# Designing a nanobody against ribosome hibernation promoting factor

The target is ribosome hibernation promoting factor from Pseudomonadota: MQIPLQVTFRDIEHSDAVETRIREKAEKLQRYYDRIMGCRVVVEMPQRHKHQGKLHSVRIDLTVPGAELVANHTQHEDVYVAIRDAFDAMSRQLEDFARKQRGEVKTHTAPGGR

The starting nanobody, with residues numbered straight along the chain: QVKLEESGGGSVQTGGSLRLTCAASGRTSDLDIMGWFRQAPGKEREFVSGITLKNGDTGYADSVKGRFTISRDNAKNTVDLQMNSLKPEDTAIYYCAAIVWLRRRSPGSGSTYWGQGTQVTVSS

Structure prediction before any mutation:
Amino acid sequence: MQIPLQVTFRDIEHSDAVETRIREKAEKLQRYYDRIMGCRVVVEMPQRHKHQGKLHSVRIDLTVPGAELVANHTQHEDVYVAIRDAFDAMSRQLEDFARKQRGEVKTHTAPGGR
Amino acid sequence: QVKLEESGGGSVQTGGSLRLTCAASGRTSDLDIMGWFRQAPGKEREFVSGITLKNGDTGYADSVKGRFTISRDNAKNTVDLQMNSLKPEDTAIYYCAAIVWLRRRSPGSGSTYWGQGTQVTVSS
């Protein structure tokens, strides 16, 4: 299964290699949940004007039925590390979301998982 | 606010084709993704296909890949699902979905819109 993916580069040149890595990571998210509606990833370098400000920031918005999950990850000099860390964070959120949706949450008084 | 209206459902024989259309109205400039889900009797709603509206990236469930094609018409604010080589297993209610990136963060919610659904029936 392939999910709709939008990758946006802000204040940084587009890179096919980076986009390919992002698609690979995004497709692996399907291992945690099979009803992903779409994924949006923004890669930016908000401090590129400064000599030591070559830090990348990665934001992931993942849309699933009934919710939007968001991971913002820390700035890093290596864009691939920023991508890895953002997707690792999103994977944890998605796994928690999938666990809750599998009915580990009772109706209105369920312990945990609410 | 966005309203979705599906059309194009109906009954066909195995091997036939149908084209579903979803028309979006309202504040459509903020839509990020449109797509289709389906639900057969006794089964959970499942993803069929989707398209990103800015860059045209498409996605398909494995069960429909190669047979279904999703496309977008920016001038009409519509998304079409061309369904070819239909099988009885494709019988379901097909729902259009549209997703808006959060412009204003609301805790615990994304902005997803659903249509009413349109029936597709494929007979032997």
């Amino acid at each position: 299964m392939q999910i709709p993916l939008q990758v946006t580069f802000r204040d940084i040149e587009h890179s096919d290699a980076v986009e390919t890595r992002i698609r690979e990571k995004a497709e692996k998210l399907q291992r945690y949940y099979d009803r992903i509606m779409g994924c949006r990833v923004v890669v930016e370098m908000p401090q590129r004007h400064k000599h030591q400000g070559k830090l990348h920031s990665v934001r992931i918005d993942l849309t699933v039925p009934g919710a939007e999950l968001v991971a913002n990850h820390t700035q890093h000099e290596d864009v691939y590390v920023a991508i890895r860390d953002a997707f690792d964070a999103m994977s944890r959120q998605l796994e928690d979301f999938a666990r809750k949706q599998r009915g580990e949450v009772k109706t209105h008084t369920a312990p945990g998982g609410r | 606010q966005v309203k979705l209206e599906e059309s194009g459902g109906g009954s066909v024989q195995t091997g036939g084709s149908l084209r579903l259309t979803c028309a979006a109205s309202g504040r459509t400039s903020d839509l990020d993704i449109m797509g289709w889900f389906r639900q057969a009797p006794g089964k959970e709603r499942e993803f069929v296909s989707g398209i990103t509206l800015k860059n045209g990236d498409t996605g398909y469930a494995d069960s429909v890949k190669g047979r279904f094609t999703i496309s977008r018409d920016n001038a009409k604010n519509t998304v079409d699902l061309q369904m070819n080589s239909l099988k009885p297993e494709d019988t379901a209610i097909y729902y259009c979905a549209a997703i808006v990136w959060l412009r204003r963060r609301s805790p615990g919610s994304g902005s997803t819109y659903w249509g009413q659904g349109t029936q597709v029936t494929v007979s032997s």

The complexes here are predicted structures, and each change in binding is a model's estimate from those structures, not a laboratory measurement.

## 1. Gly50→Ser

Gly50 sits in CDR2, where it makes only slight contact with the target's Pro4. The mutation to serine adds a small polar side chain.

This design is predicted to bind more weakly than the starting nanobody, which stays the incumbent. The model doesn't settle on a placement for Ser50, so the contacts can't explain the drop. One plausible reason is that a small hydroxyl group offers little to a nonpolar proline.

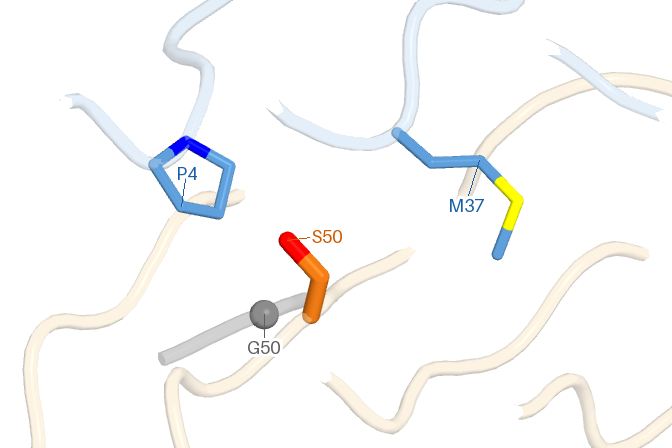
Gly50→Ser in close-up, with the old side chain in gray, the new one in orange and the target's Pro4 and Met37 in blue. Each close-up shows one of several predicted models, with close polar atoms joined by dashes; the discussion ignores those that don't recur across predictions.

## 2. Val100→Ala

Val100 is in CDR3 but has no lasting contact with the target. Alanine trims its side chain.

Predicted binding is about the same, and the incumbent is kept. Ala100 doesn't reach the target either. Nearby, the binder's Trp101 picks up a hydrogen bond to the target's Thr63, though this brings no clear predicted gain. The flat result probably reflects a side chain that was doing little at the interface.

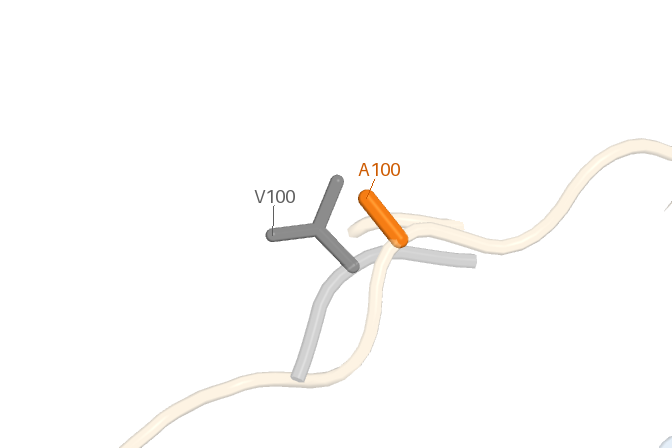
Val100→Ala in close-up, with no target residue near enough to be drawn.

## 3. Ile99→Val and Leu102→Pro

Both mutations fall in CDR3. Ile99 rests against the target's Met37 and Thr63, while Leu102 lies against its Glu68.

The pair is predicted to bind more tightly, and this design becomes the incumbent. Val99 keeps both of its predecessor's contacts. Pro102 still touches Glu68, and its backbone now hydrogen bonds to the target's Arg40. Proline's ring restricts the backbone, which may help hold the loop in place, but the two mutations were made together and the credit can't be divided.

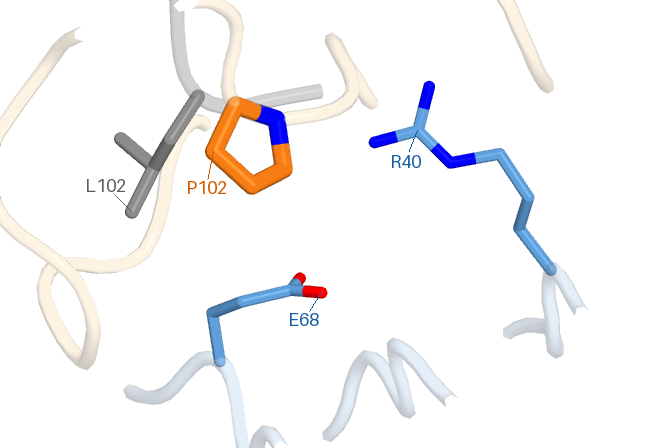
Leu102→Pro in close-up, beside the target's Arg40 and Glu68.

## 4. Ile33→Arg and Ser109→Gly

Ile33, in CDR1, packs against the target's Gly38. Ser109, in CDR3, has no steady partner. The first mutation brings in a long, positively charged side chain; the second removes a side chain altogether.

The combination is predicted to bind more weakly, so neither mutation is carried forward. Neither new residue has a placement the model is sure of. Swapping a nonpolar contact for a charged group may be part of the cost, but the two effects can't be separated here.

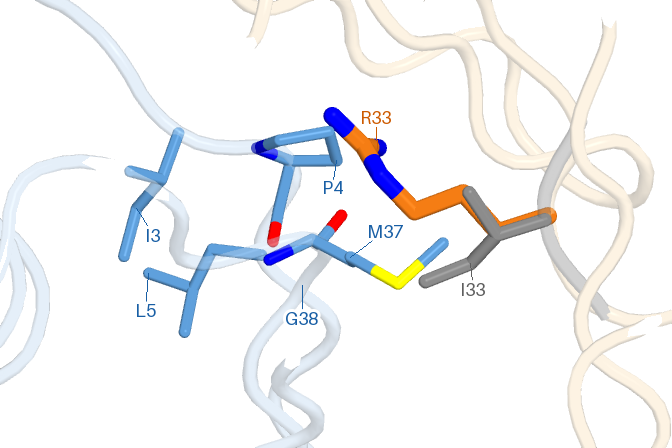
Ile33→Arg laid onto the earlier design's pose, near the target's Ile3, Pro4, Leu5, Met37 and Gly38.

## 5. Lys54→His

Lys54 lies in CDR2 and just grazes the target's Gln6. Histidine is shorter, carries a ring and is less reliably charged.

The model predicts much weaker binding, and the incumbent stands. His54 has no dependable position in the predicted complex. So slight a contact with Gln6 doesn't account for so large a drop, and the reason remains open.

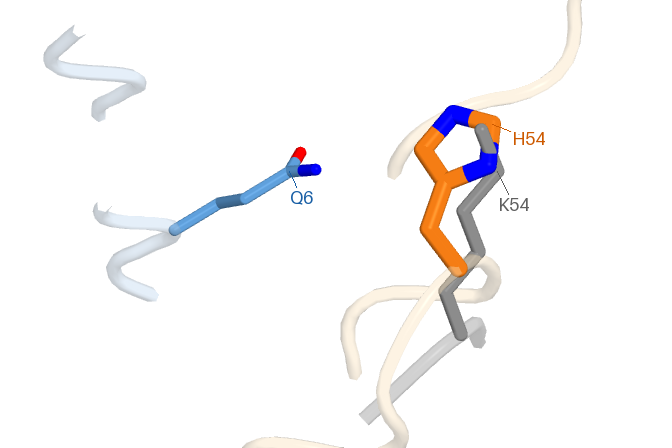
Lys54→His in close-up, beside the target's Gln6.

## 6. Gly108→His

Gly108 is a CDR3 residue without a steady target contact. Histidine gives this bare position a sizeable ring.

The design comes out level with the incumbent in predicted binding, and the mutation is not kept. His108 finds no lasting contact of its own. Elsewhere in the loop, the binder's Arg104 forms a salt bridge with the target's Glu44. The contacts don't show why that extra pairing fails to help; a salt bridge at an exposed edge can be worth little.

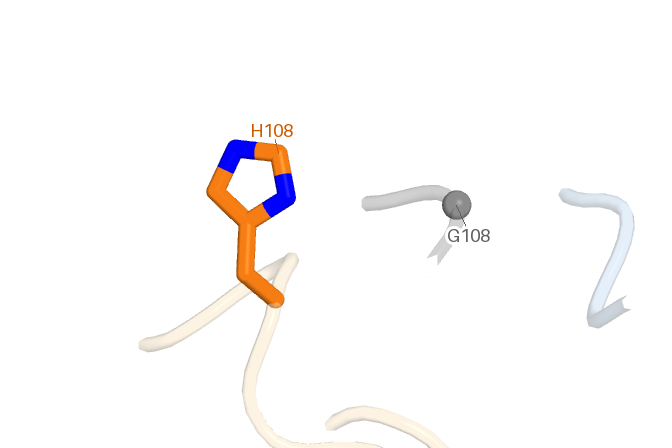
Gly108→His, with the old binder laid onto the new pose and no target residue near enough to be drawn.

## 7. Asn55→Gln and Thr58→Val

These two CDR2 residues sit at the edge of the contact. Asn55 lightly touches the target's Leu5 and Gln6, and Thr58 does the same with Gln2 and Ile3.

Together, the mutations leave predicted binding roughly unchanged, and the incumbent remains. Gln55 now rests more firmly on Gln6, and the backbone of Val58 hydrogen bonds to Gln2. On paper that is a richer set of contacts, yet it earns no predicted advantage. Small gains may be offset by costs that a contact list doesn't show.

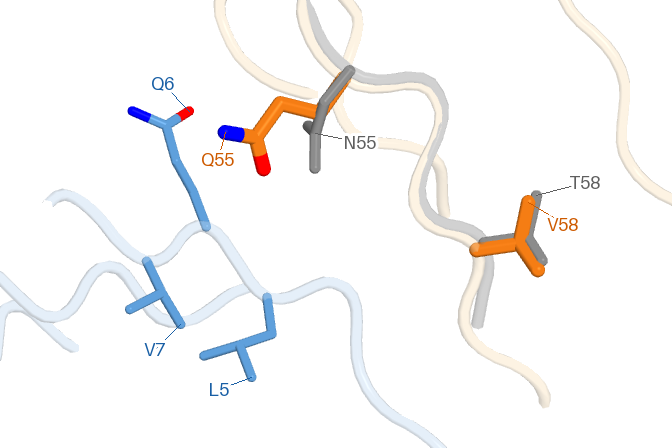
Asn55→Gln and Thr58→Val in close-up, near the target's Leu5, Gln6 and Val7.

## 8. Gly50→Phe

This design returns to CDR2 position 50, where glycine has only a slight contact with the target's Pro4. Phenylalanine fills the position with a large aromatic ring.

It is predicted to bind far more tightly and becomes the new incumbent. Phe50 packs against the target's Gln2, Ile3 and Pro4, and the whole pose shifts. The binder's Asp32 gains a hydrogen bond to Gln6, and Ile33 moves from Gly38 to Pro4. In exchange, Phe37 loses Pro65, and Asp57 loses its hydrogen bond to the backbone of Leu5. The likely benefit is a broad nonpolar ring covering Ile3 and Pro4.

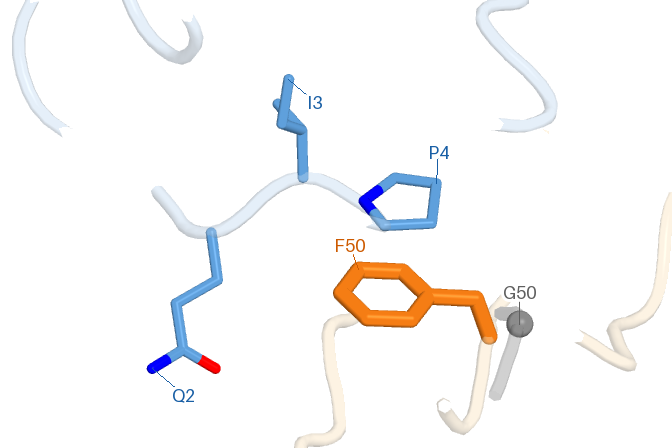
Gly50→Phe in close-up, against the target's Gln2, Ile3 and Pro4.

## 9. Phe50→Ile and Gly110→Asp

Phe50 covers the target's Gln2, Ile3 and Pro4. Gly110, in CDR3, hydrogen bonds to Glu68 through its backbone. The mutations put a smaller, non-aromatic side chain at 50 and a negative charge at 110.

Predicted binding is far weaker, so the incumbent is unchanged. The model places neither new residue with confidence. Asp110 would bring a negative charge close to the target's Glu68, a probable source of repulsion, but the pair doesn't reveal how much each mutation contributes.

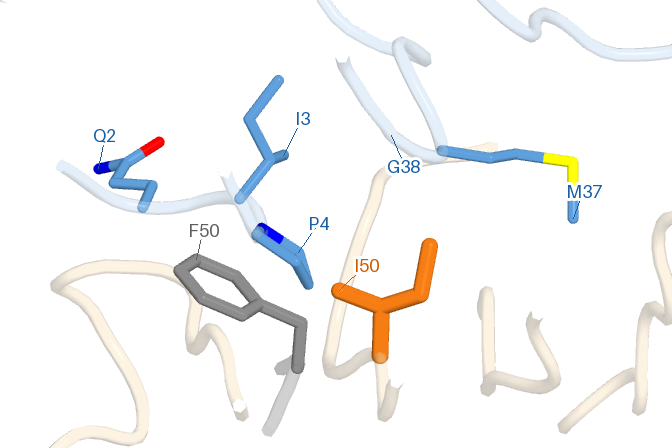
Phe50→Ile in close-up, near the target's Gln2, Ile3, Pro4, Met37 and Gly38.

## 10. Thr112→Gln

Thr112 sits late in CDR3 and packs against the target's Met37. Glutamine is longer and ends in an amide.

The design is predicted to bind far more tightly and takes over as the incumbent. Gln112 keeps Met37 and adds Thr63. Its side chain also hydrogen bonds to the backbone of the target's Val64, Gly66 and Ala67, and to Glu68. The hydrogen bond between the binder's Trp101 and Thr63 disappears. The probable reason for the gain is reach: a longer polar side chain can meet polar groups that threonine doesn't.

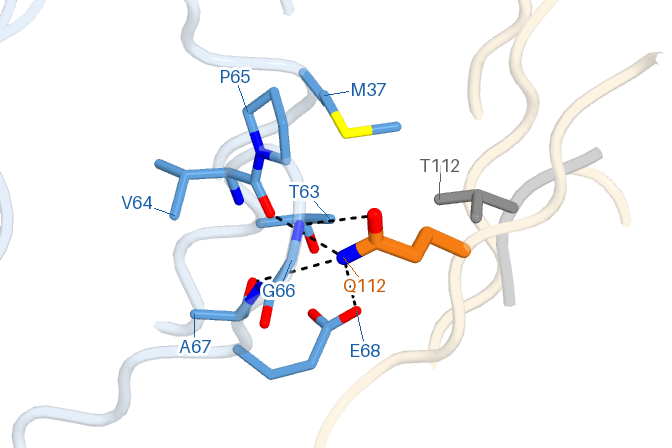
Thr112→Gln in close-up, among the target's Met37, Thr63, Val64, Pro65, Gly66, Ala67 and Glu68.

## 11. Val99→Leu

Val99, in CDR3, packs against the target's Met37 and Thr63. Leucine is also nonpolar, but it is larger and branches farther from the backbone.

This version is predicted to bind more weakly, and valine stays. Leu99 still touches Thr63 but trades Met37 for Gly38. Isoleucine and valine, which both branch right beside the backbone, each kept the Met37 contact, so side-chain shape may matter here as much as greasiness.

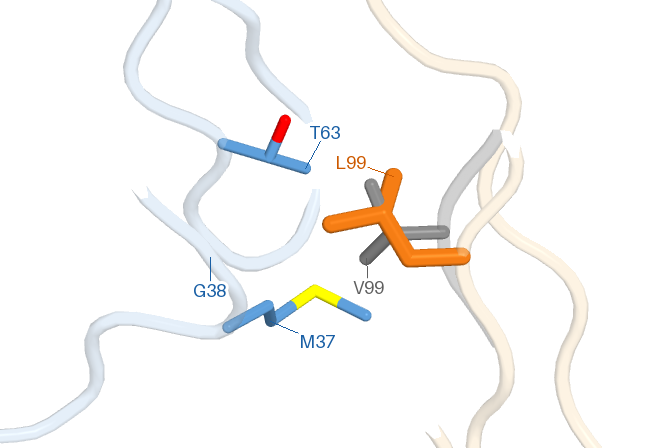
Val99→Leu in close-up, beside the target's Met37, Gly38 and Thr63.

## 12. Phe50→Met and Gly108→Tyr

Phe50 is packed over the target's Gln2, Ile3 and Pro4, while Gly108 comes only marginally close to Arg59. Here the first becomes a flexible nonpolar chain and the second a large aromatic.

The double mutant is predicted to bind more weakly than the incumbent, which is retained. Met50 turns to Met37 instead, and Tyr108 finds no steady contact. As the pose shifts, the binder's Ile33 swaps Pro4 for Gly38, Phe37 regains Pro65 and Thr52 meets Pro4. Asp32 loses its hydrogen bond to Gln6, and Gln112 loses Met37. Methionine has no ring to spread over Ile3 and Pro4, which may contribute, though Tyr108 could also play a part.

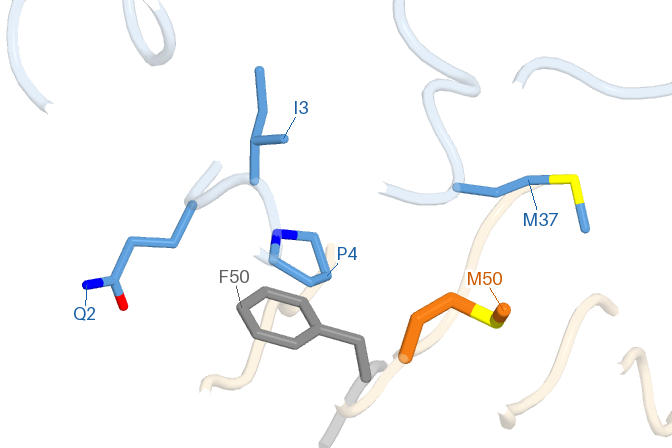
Phe50→Met in close-up, near the target's Gln2, Ile3, Pro4 and Met37.

## 13. Trp101→Asp and Arg103→Trp

Trp101, in CDR3, spreads across the target's Gln6, Gly38, Cys39 and Arg40. Arg103, two residues on, has a faint contact with Arg10. The mutations remove one tryptophan and install another nearby.

Predicted binding falls sharply, and the incumbent holds. Asp101 has only a weak contact with Arg40, while Trp103 packs on Val42 and Arg59. The pose moves, giving the binder's Asp32 a salt bridge with Arg40, Arg105 one with Glu68, and Pro102 a contact with Asp61. The backbone bond from Pro102 to Arg40 and the hydrogen bond from Gln112 to Glu68 are gone. Aspartate's charge suits Arg40, but it is probably too small to replace tryptophan's broad surface. The paired mutation leaves some doubt.

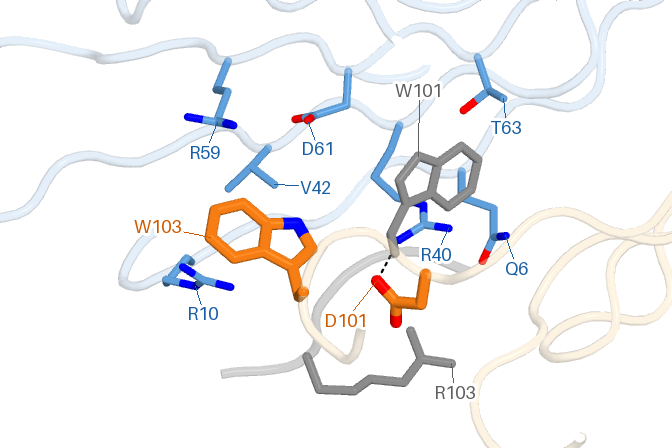
Trp101→Asp and Arg103→Trp in close-up, near the target's Gln6, Arg10, Arg40, Val42, Arg59, Asp61 and Thr63.

## 14. Ser109→Arg

Ser109 is a CDR3 residue in light contact with the target's Arg59, Asp61, Glu68 and Val70. Arginine adds length and a positive charge.

Binding is predicted to be about equal to the incumbent's, and serine is kept. The side chain of Arg109 hydrogen bonds to the backbone of Glu68 and packs against Glu68 and Val70. These contacts don't explain the lack of gain; holding a long, flexible side chain in place may cancel their value.

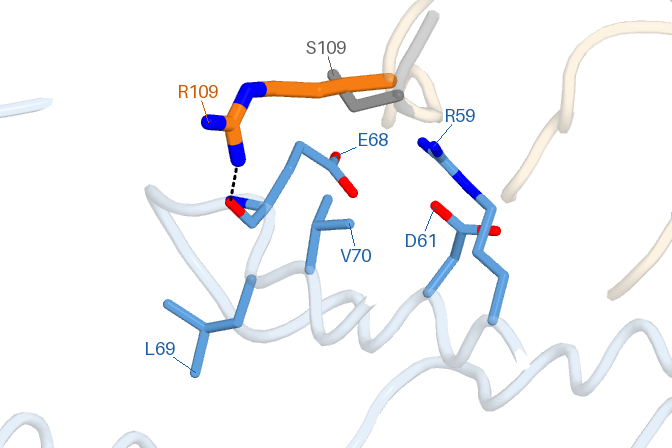
Ser109→Arg in close-up, near the target's Arg59, Asp61, Glu68, Leu69 and Val70.

## 15. Ala97→Leu

Ala97 lies at the start of CDR3, with a slight contact to the target's Met37. Leucine is considerably bulkier.

The prediction is for far weaker binding, so alanine remains. Leu97 has no trustworthy placement, and the contacts therefore offer no direct explanation. A lack of room for the larger side chain is a reasonable guess.

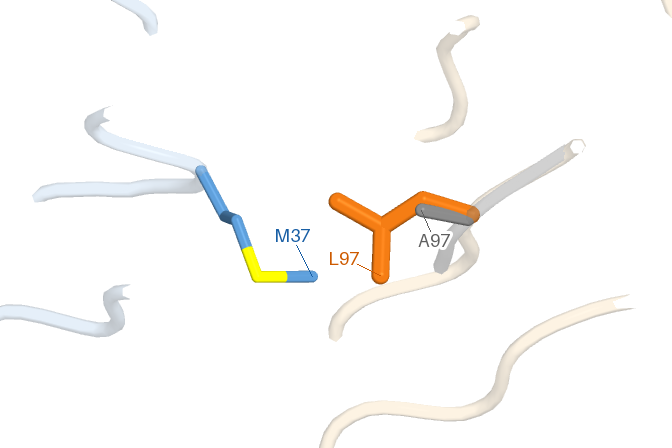
Ala97→Leu laid onto the earlier design's pose, near the target's Met37.

## 16. Arg103→Ser

Arg103, in CDR3, makes marginal contact with the target's Arg10. Serine is short and uncharged.

The two versions are predicted to bind about equally well, and the incumbent keeps its arginine. Ser103 lightly touches Arg10 and Arg40. Since the original pairing set one positive charge near another, there was probably little attraction to lose.

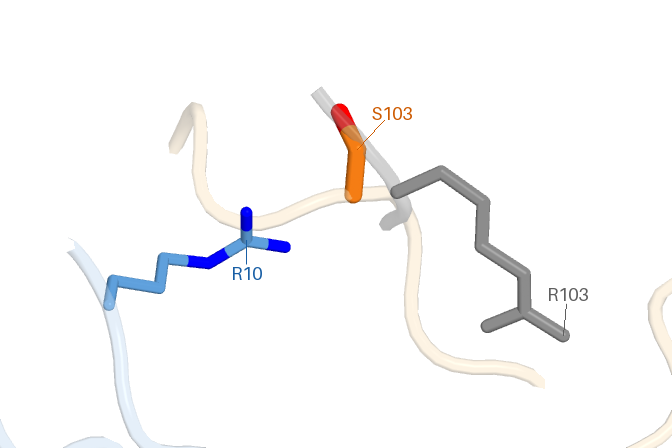
Arg103→Ser in close-up, beside the target's Arg10.

## 17. Phe50→Gly and Gln112→Ser

Phe50 packs against the target's Gln2, Ile3 and Pro4. Gln112 touches Met37 and Thr63 and hydrogen bonds to Glu68 and to the backbone of Val64, Gly66 and Ala67. Both side chains are cut back at once.

The design is predicted to bind far more weakly, and the incumbent is untouched. Gly50 retains a slight contact with Pro4, and Ser112 retains only Met37. The pose shifts: the binder's Ile33 returns to Gly38, Phe47 packs on Pro4, and Tyr60 forms a backbone-to-backbone hydrogen bond with Gln2, while Asp32 loses Gln6. Serine is probably too short to replace glutamine's hydrogen bonds, but the loss belongs to the pair.

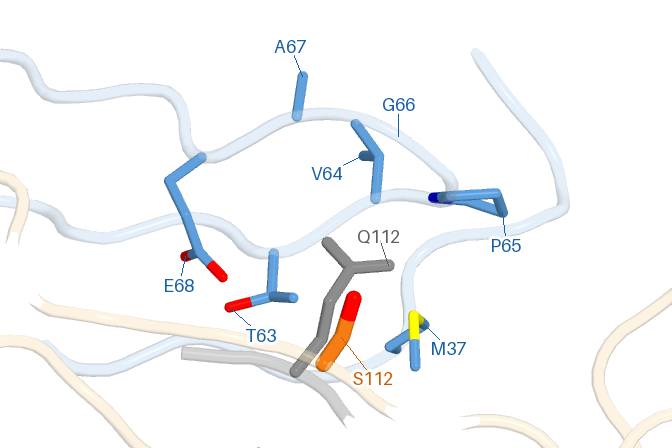
Gln112→Ser in close-up, among the target's Met37, Thr63, Val64, Pro65, Gly66, Ala67 and Glu68.

## 18. Phe50→Ile and Ser111→Asn

Phe50 again gives up its ring, this time alongside a change at Ser111, a CDR3 residue that lightly touches the target's Glu68.

Much weaker binding is predicted, and the incumbent stays in place. Ile50 holds Pro4 and adds Met37 but lets go of Gln2 and Ile3. Asn111 does gain a hydrogen bond and closer packing with Glu68. Around them, the binder's Phe37 meets Pro65, Phe47 meets Arg35 and Trp101 meets Pro4, whereas Asp32 loses Gln6 and Gln112 loses both Met37 and Thr63. Isoleucine's smaller surface may be part of the problem, though Asn111 can't be ruled out.

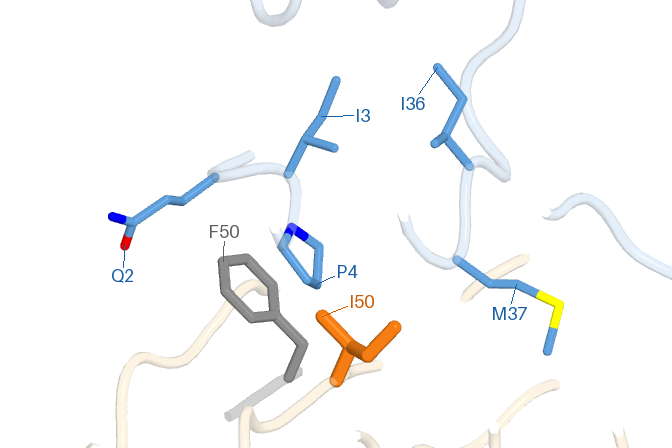
Phe50→Ile in close-up, near the target's Gln2, Ile3, Pro4, Ile36 and Met37.

## The best design

The best design is the one that introduced Gln112. It carries Phe50, Val99, Pro102 and Gln112, and is predicted to bind far more tightly than the starting nanobody: QVKLEESGGGSVQTGGSLRLTCAASGRTSDLDIMGWFRQAPGKEREFVSFITLKNGDTGYADSVKGRFTISRDNAKNTVDLQMNSLKPEDTAIYYCAAVVWPRRRSPGSGSQYWGQGTQVTVSS

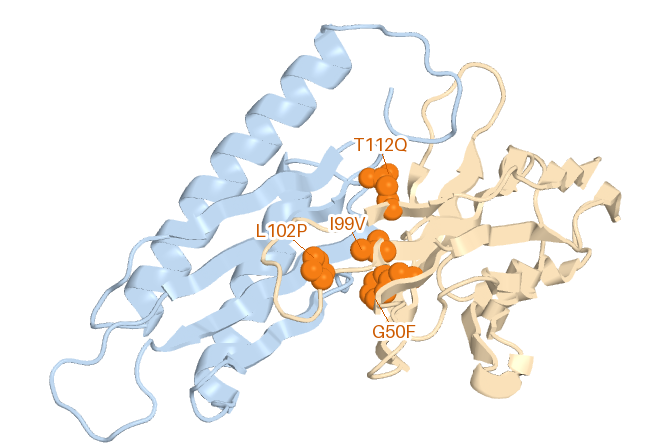
The whole final complex, with the target in pale blue, the binder in pale orange and the side chains that differ from the start as orange spheres.

## What this target wants from a binder

The predictions favor a large aromatic at position 50, lying over the target's Gln2, Ile3 and Pro4. Serine fared worse than glycine there, and isoleucine, methionine and glycine all fell short of phenylalanine, though each of those three came with a second mutation. At 112, they favor a long, uncharged polar side chain that can hydrogen bond along Val64 to Glu68 while touching Met37; threonine reaches less.

Position 99 suits a compact nonpolar residue branched close to the backbone, such as valine, rather than leucine. Tryptophan at 101 offers a broad surface to Gln6, Gly38, Cys39 and Arg40, and losing it coincided with a large predicted drop. Proline at 102 arrived with a gain shared with Val99. A nonpolar residue at 33 also looks sensible, but the arginine test there was paired.

Ala97 and Lys54 are best left alone: leucine and histidine, respectively, were costly, for reasons the contacts don't settle. Extra negative charge near Glu68 is a reasonable thing to avoid, though the only test, at 110, was also a paired one. Positions 100, 103, 108 and 109 each tolerated a single mutation with little predicted change, so they offer freedom more than affinity. The broader lesson is that new contacts alone don't guarantee a predicted gain: what helped most was a side chain whose size and polarity matched the surface it faced.